Client: The target is a DUF5333 domain-containing protein from Methyloceanibacter.

Target sequence: MRLEARHFGLWGLLVAGAGLMGTQADAAISLAVALKNYYAEYEIVQQCARRSQLTVEDVETAGTAMAAIEKYYFGRDDGLNKAHLKNQAIADKNYSFKILERSGESGFRPYCQMSLNELLRKATEVGTPASTQ

Starting minibinder: MANLSEEEKDEIFKEIIEEDNMSAEEQGNFLLNFLKIFPDADPEKYIKLLSPEGREFYEKYIKQ

Here is the predicted structure of the unmutated complex.
């Protein structure tokens, strides 16, 4: 989280029209990276549940949030490669747990909660309620 | 995790990035995840430990 507070100085950078023409591939890569990162959060939630740091109910809630996020990103670019991004996300989750294990940390609950909360935050942002009453 | 020294964090980062044959994208993703786990770490220090290609990917597509 944290990139708010208006430190996007886009206003000051301006405009070279040539920059505009060259960025479609970059925008597609940025969308793919973003969706992959949400898939990685979901992989983390699932691994956390396997380690009893989150509940099965948390995984179900995360799955609902992930589906809404997916719909949003595929709505923006229907050419995104879901299987490839999920494979990348699994690798990312594996690296995250490698870091945690080498740090000697045995309880991952705050980290696990961060991943769940980020999925819920993004699902709310894209305008689809998770499974609320 | 809150109690790791800067040297211990550096060691973990270097061991993993040097062990594996990470692509530029994988290196950028790894740095993002490392900073999520250690939010007090100085990003500029670890960006310099990426390959030139990994640093470019991180700055262009991940950092913002």
């Amino acid at each position: 989280m944290r990139l708010e507070a208006r430190h996007f100085g886009l206003w000051g950078l301006l405009v070279a029209g040539a920059g505009l023409m060259g960025t479609q591939a970059d925008a597609a890569i940025s969308l793919a990276v973003a969706l992959k990162n949400y898939y990685a959060e979901y992989e983390i939630v699932q691994q956390c549940a396997r380690r009893s740091q989150l509940t099965v109910e948390d995984v179900e809630t995360a799955g609902t949030a992930m589906a809404a996020i997916e719909k949003y990103y595929f709505g923006r670019d229907d050419g995104l490669n879901k299987a490839h991004l999920k494979n990348q996300a699994i690798a990312d989750k594996n690296y995250s747990f490698k870091i945690l294990e080498r740090s000697g940390e045995s309880g991952f609950r705050p980290y696990c909660q961060m991943s769940l909360n980020e999925l819920l935050r993004k699902a709310t942002e894209v305008g689809t309620p998770a499974s609320t009453q | 995790m809150a109690n790791l020294s800067e040297e211990e964090k550096d060691e973990i980062f270097k061991e993993i990035i040097e062990e594996d044959n990470m692509s530029a994208e994988e290196q950028g993703n790894f740095l993002l995840n490392f900073l999520k786990i250690f939010p007090d770490a100085d990003p500029e220090k670890y960006i310099k430990l990426l390959s030139p290609e990994g640093r470019e990917f991180y700055e262009k597509y991940i950092k913002q």

Consultant: The structures and all effects on binding are a model's predictions, plausible estimates rather than measurements.

Client: The first step is L4Y, E19L and F38W. Binder L4 rests on target S103, E19 forms salt bridges with target K98 and R102, and loop residue F38 touches target I99. How does affinity change?

Consultant: It is predicted to fall sharply, so the start remains the running best. Y4 hydrogen-bonds to the S103 backbone and W38 reaches I99 and S103, but L19 loses both salt bridges and binder I12 leaves I99. Lost charge pairing and crowding by larger rings could both contribute.

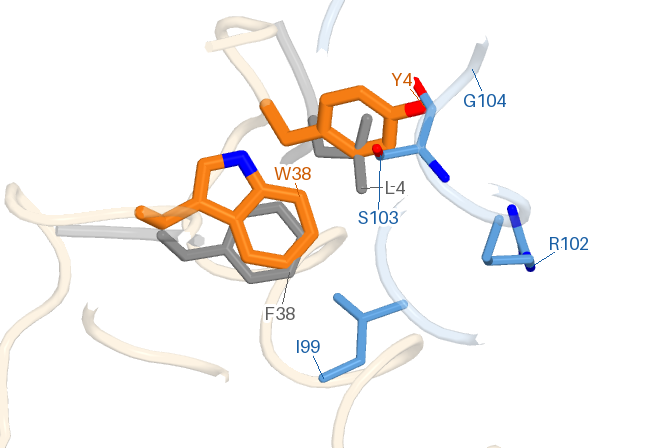
F38W and L4Y beside target I99, R102 and S103, with old side chains gray, new ones orange and target residues blue. In every panel, a dashed line is a polar contact in that particular model; the discussion ignores those that don't recur across predictions.

Client: Next are N29S and K36R in helix 2. Binder N29 hydrogen-bonds to target K36 and touches target D92, while the binder's own K36 pairs with target E41. Does this variant bind more tightly?

Consultant: Yes, in the prediction, and it becomes the running best. S29 keeps the hydrogen bond without touching D92, and R36 keeps the salt bridge. Arginine's broad charged tip may suit E41 better, though neither replacement is isolated.

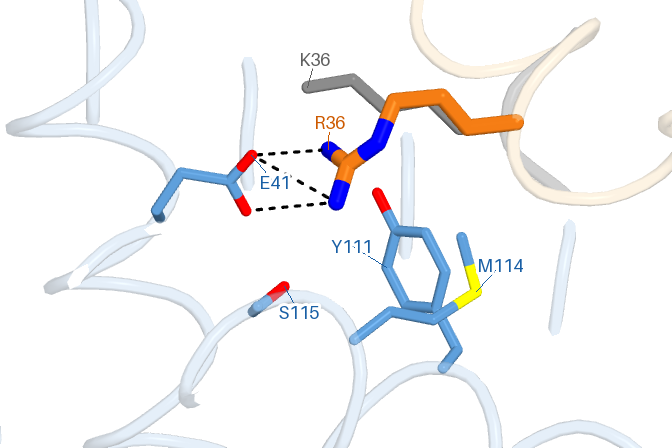
K36R with target E41, Y111, M114 and S115.

Client: Summarise the consequence of M22L with R36A. Loop residue M22 lies against target Y95, and R36 pairs with target E41.

Consultant: Greatly reduced predicted binding, with no reliable placement on the target. Alanine cannot form the salt bridge, a plausible cause, but branched leucine may also fit Y95 less well than flexible methionine.

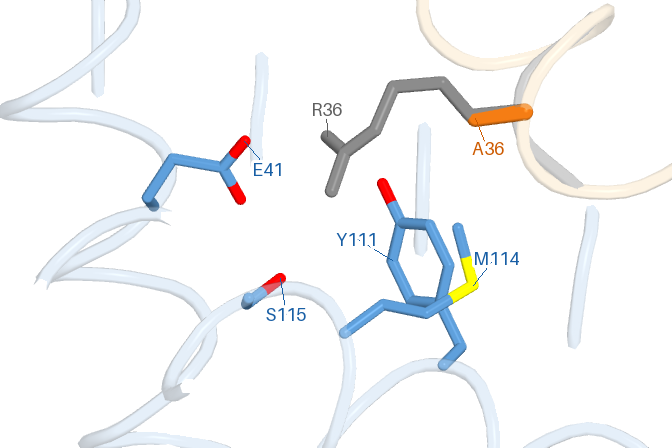
R36A, overlaid on the earlier design's pose, with target E41, Y111, M114 and S115.

Client: What do R36K and I37V do to affinity? R36 pairs with target E41, and its neighbour I37 sits among target S96, I99, L100 and Y111.

Consultant: They probably lower it. K36 keeps the salt bridge, touches Y111 and hydrogen-bonds to target S115, while V37 loses S96. Valine may underfill this largely hydrophobic site, or lysine may give back the earlier gain.

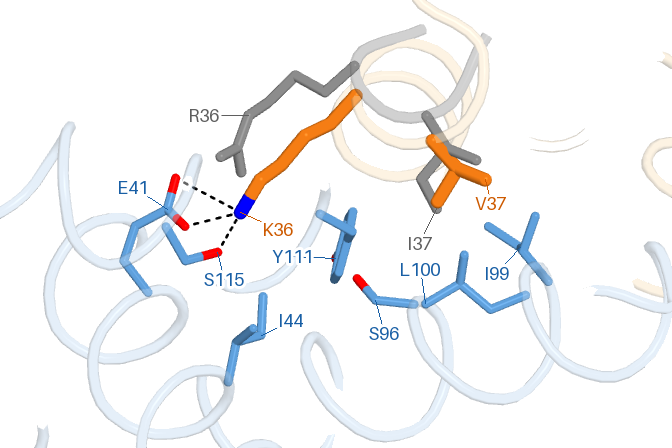
I37V and R36K with target E41, S96, I99, L100, Y111 and S115.

Client: Do I12L, L31F and R36K tighten binding? I12 in helix 1 contacts target I99, R102 and S103, L31 has no lasting target contact, and R36 pairs with E41.

Consultant: No, predicted binding is weaker. L12 loses S103, F31 stays off the target, and K36 holds E41 while touching target Y111 and M114. Binder I16 and E19 also lose R102, so helix 1 may sit less well. Both returns to lysine fare worse, hinting at a preference for arginine without proving it.

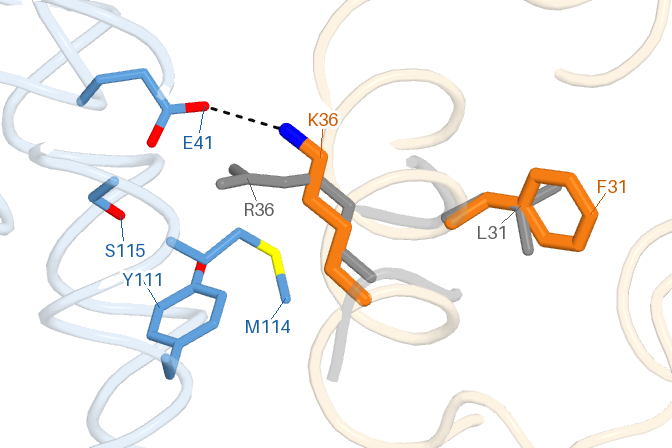
R36K and L31F with target E41, Y111, M114 and S115.

Client: Sum up L4W with E25A. Loop residue L4 touches target S103, and E25 in helix 2 currently only grazes target K36 and Q88.

Consultant: Reduced binding is expected. W4 reaches target I99 and R102 and hydrogen-bonds to S103, while A25 makes no lasting contact. Binder I12 loses I99 and S103, and I16 loses R102, so the large ring may merely displace existing packing.

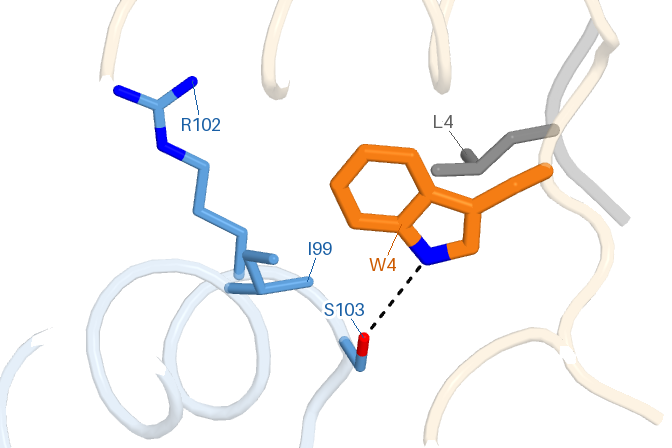
L4W with target I99, R102 and S103.

Client: How do F34A and F57Q affect affinity? F34 in helix 2 lies on target I99, and F57 in helix 4 covers target I29 and V33.

Consultant: They probably lower it greatly, and the model finds no dependable pose. Alanine removes a ring from one hydrophobic patch, and glutamine puts a polar group against another. Either could be responsible.

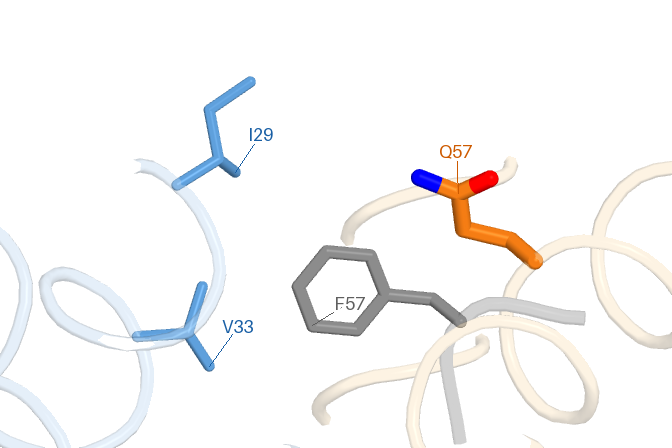
F57Q with target I29 and V33.

Client: Is binding tighter with I12L, I16W and I37L? I12 touches target I99, R102 and S103; I16 touches Y95, K98, I99 and R102; I37 touches S96, I99, L100 and Y111.

Consultant: No, it is predicted to be far weaker, with no trustworthy pose. All three isoleucines meet target I99, and all three replacements are hydrophobic, so shape is the likely issue. Tryptophan's bulk is a suspect, but the leucines cannot be cleared.

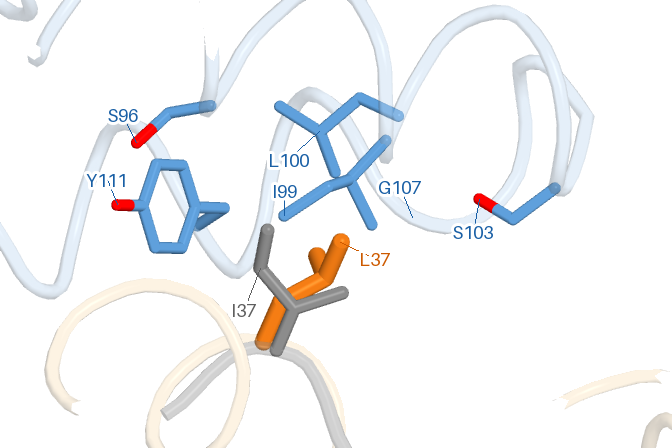
I37L, overlaid on the earlier design's pose, with target S96, I99, L100 and Y111.

Client: What is the net effect of N21P, L32R and N33L? Loop residue N21 has no stable target contact. In helix 2, L32 brushes target N37, and N33 hydrogen-bonds to target S96.

Consultant: Enhanced predicted binding, making this the running best, with S29 and R36 retained. R32 lies against N37 and adds a second salt bridge to target E41. L33 trades the hydrogen bond for contact with target D92, and binder R36 gains target M114. The extra charge pair is a likely contributor, though P21, still off the target, might stiffen its loop.

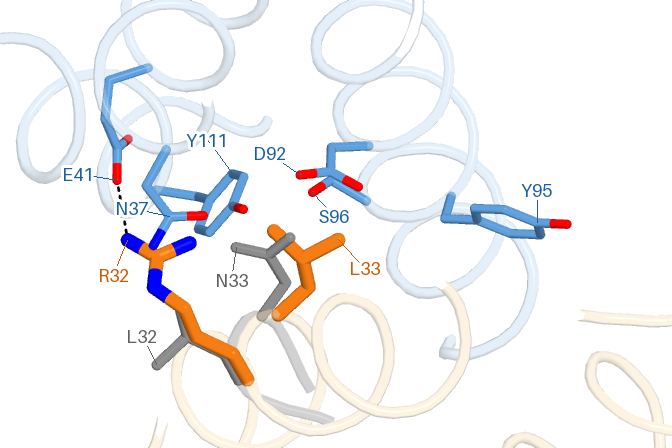
N33L and L32R with target N37, E41, D92 and S96.

Client: How does affinity respond to A2V and I17L? Near the N-terminus, A2 touches target E105 and makes a backbone hydrogen bond with it. I17 in helix 1 has no persistent target contact.

Consultant: It is probably unchanged, and the running best stands. V2 still touches E105 without the hydrogen bond, and L17 stays off the target. That terminal bond apparently matters little.

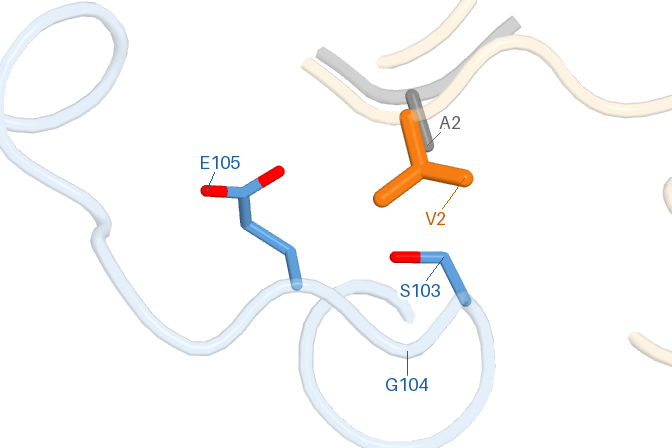
A2V with target S103, G104 and E105.

Client: Does A2V with F38L bind more tightly? A2 has those same E105 contacts, and F38 now touches target I99 and S103.

Consultant: No, predicted binding is essentially unchanged, so neither is kept. V2 moves to S103, L38 only skims I99 and S103, and binder D20 loses target Y95 and K98. The contacts don't explain why these losses cost so little.

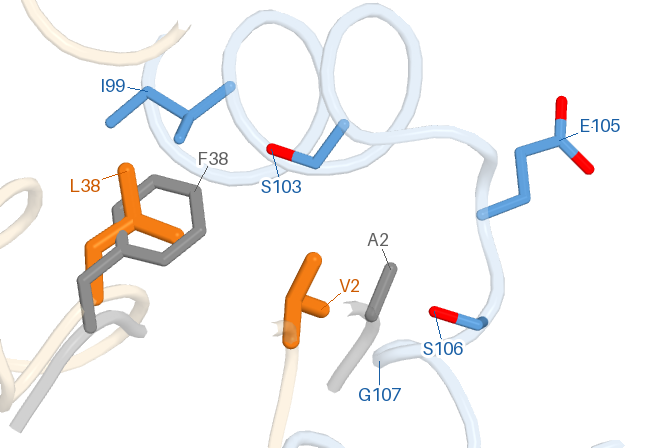
A2V and F38L with target I99, S103 and E105.

Client: Summarise L33W with Y61F. L33 touches target D92. Y61 in helix 4 hydrogen-bonds to target D26 and rests on D26 and I29.

Consultant: Strongly reduced predicted binding. W33 lies on target S96 and I99 instead, F61 loses steady contact, and binder E25 loses its hydrogen bond to target Q88. Tryptophan may force a shifted pose, while phenylalanine lacks the hydroxyl that presumably holds D26.

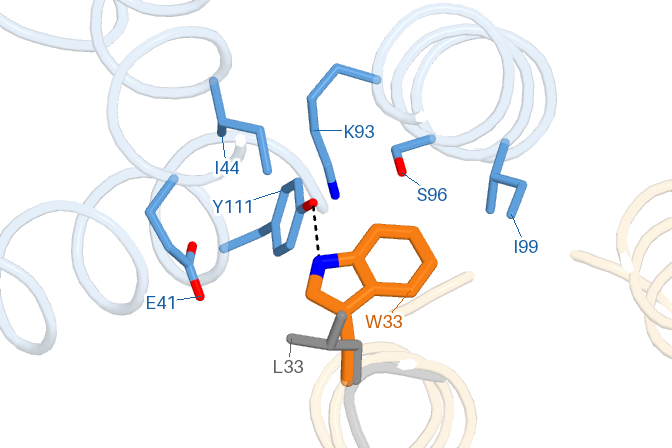
L33W, with the old binder overlaid on the new pose, near target K93, S96 and I99.

Client: What happens to affinity with A2K, D20S and I37F? A2 contacts target E105, loop residue D20 touches target Y95 and pairs with K98, and I37 sits among target S96, I99, L100 and Y111.

Consultant: It probably drops. K2 scarcely reaches E105 despite the opposite charge, S20 loses the salt bridge, and F37 exchanges S96 for S103. Valine, leucine and phenylalanine at 37 all appear in poorer designs, suggesting isoleucine's shape fits best, though each comes with other replacements.

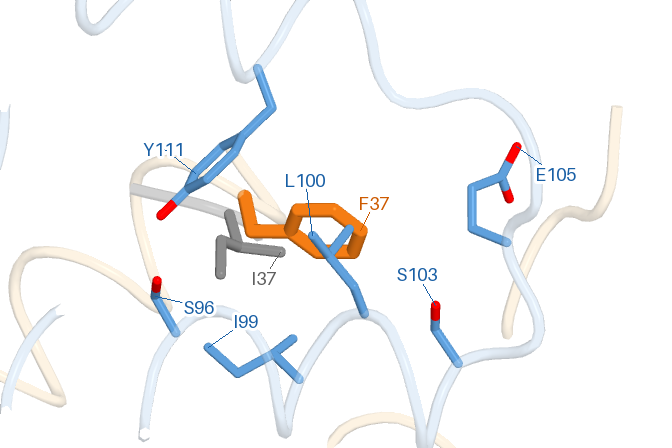
I37F with target S96, I99, L100, S103 and Y111.

Client: Do L4D and E25F give tighter binding? L4 rests on target S103, and E25 hydrogen-bonds to target Q88.

Consultant: No, modelled binding is weaker. D4 loses contact, and F25 lies against target K36 and Q88 without the hydrogen bond. A ring may be a poor substitute on this polar patch, and aspartate a poor one for leucine's packing.

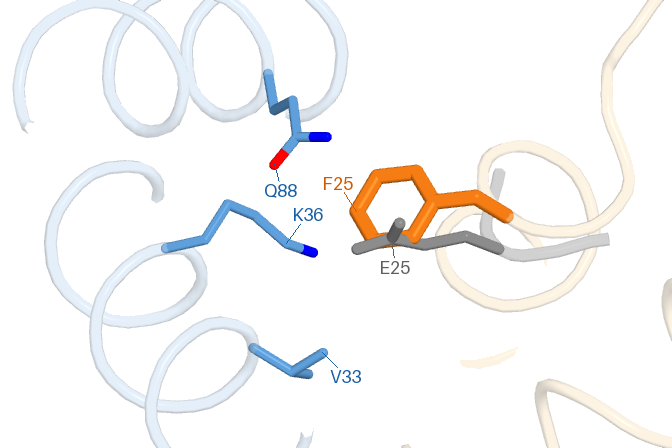
E25F with target V33, K36 and Q88.

Client: Sum up I16V with F38V. I16 contacts target Y95, K98, I99 and R102, and F38 contacts I99 and S103.

Consultant: Reduced binding is predicted. V16 keeps only Y95, V38 hardly meets the target, and binder E19 loses its bridge to R102. Since shrinking F38 to leucine is tolerated, I suspect position 16 more, where valine seems too short and tryptophan perhaps too large.

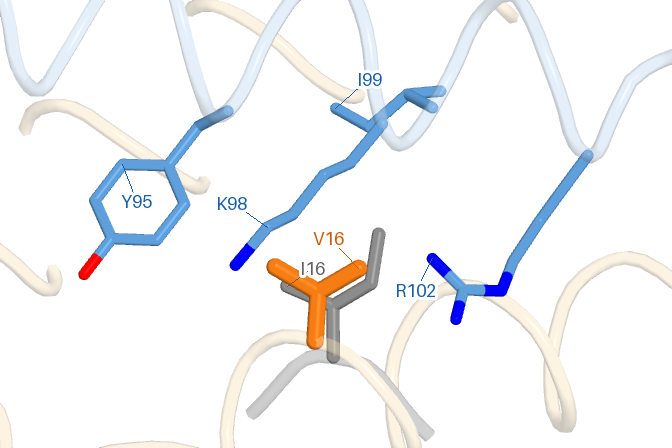
I16V with target Y95, K98, I99 and R102.

Client: How do A2R and Y61L change affinity? A2 contacts target E105, and Y61 hydrogen-bonds to target D26 while touching I29.

Consultant: They probably lower it. R2 forms no salt bridge with E105, L61 merely grazes target V33 and N37, and binder F57 loses I29. As with phenylalanine, removing the tyrosine hydroxyl may loosen this end of the interface.

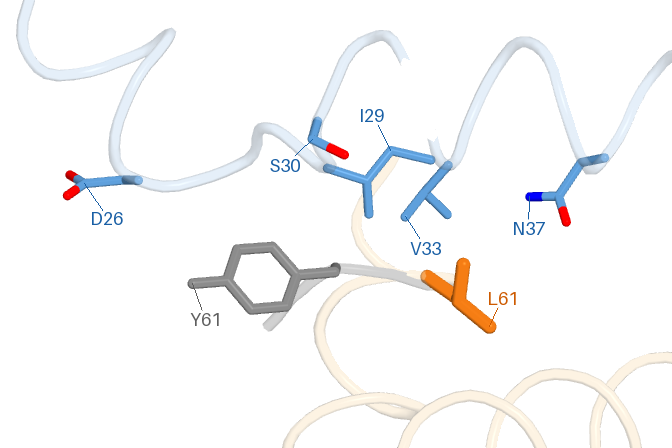
Y61L with target D26, I29, V33 and N37.

Client: Which design is best overall, and what does this target want?

Consultant: The best carries N21P, N29S, L32R, N33L and K36R. It is predicted to bind far better than the start, with a confidently modelled interface.

Final sequence: MANLSEEEKDEIFKEIIEEDPMSAEEQGSFLRLFLRIFPDADPEKYIKLLSPEGREFYEKYIKQ

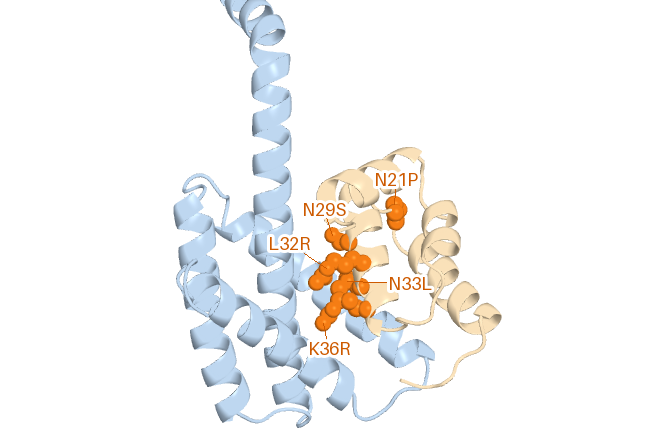
The whole final complex, target pale blue and binder pale orange, with side chains that differ from the start as orange spheres.

Consultant: The predictions favor close hydrophobic packing around target Y95, I99 and L100, supplied by binder I12, I16, M22, F30, F34 and I37. A second patch, target I29 and V33, takes binder F57, with Y61 adding a hydrogen bond to target D26.

Around these, they favor complementary charges and polar partners: binder R32 and R36 for target E41, binder E15, E19 and D20 for target K98 and R102, and binder E25 for target Q88. Binder position 2 tolerates valine, and position 38 leucine.

They disfavor bulky rings at binder positions 4, 16 and 33, reshaping the isoleucines, stripping F34 or F57, and removing salt bridges or the Y61 hydroxyl. Because every step combines replacements, these preferences for individual positions remain inferences.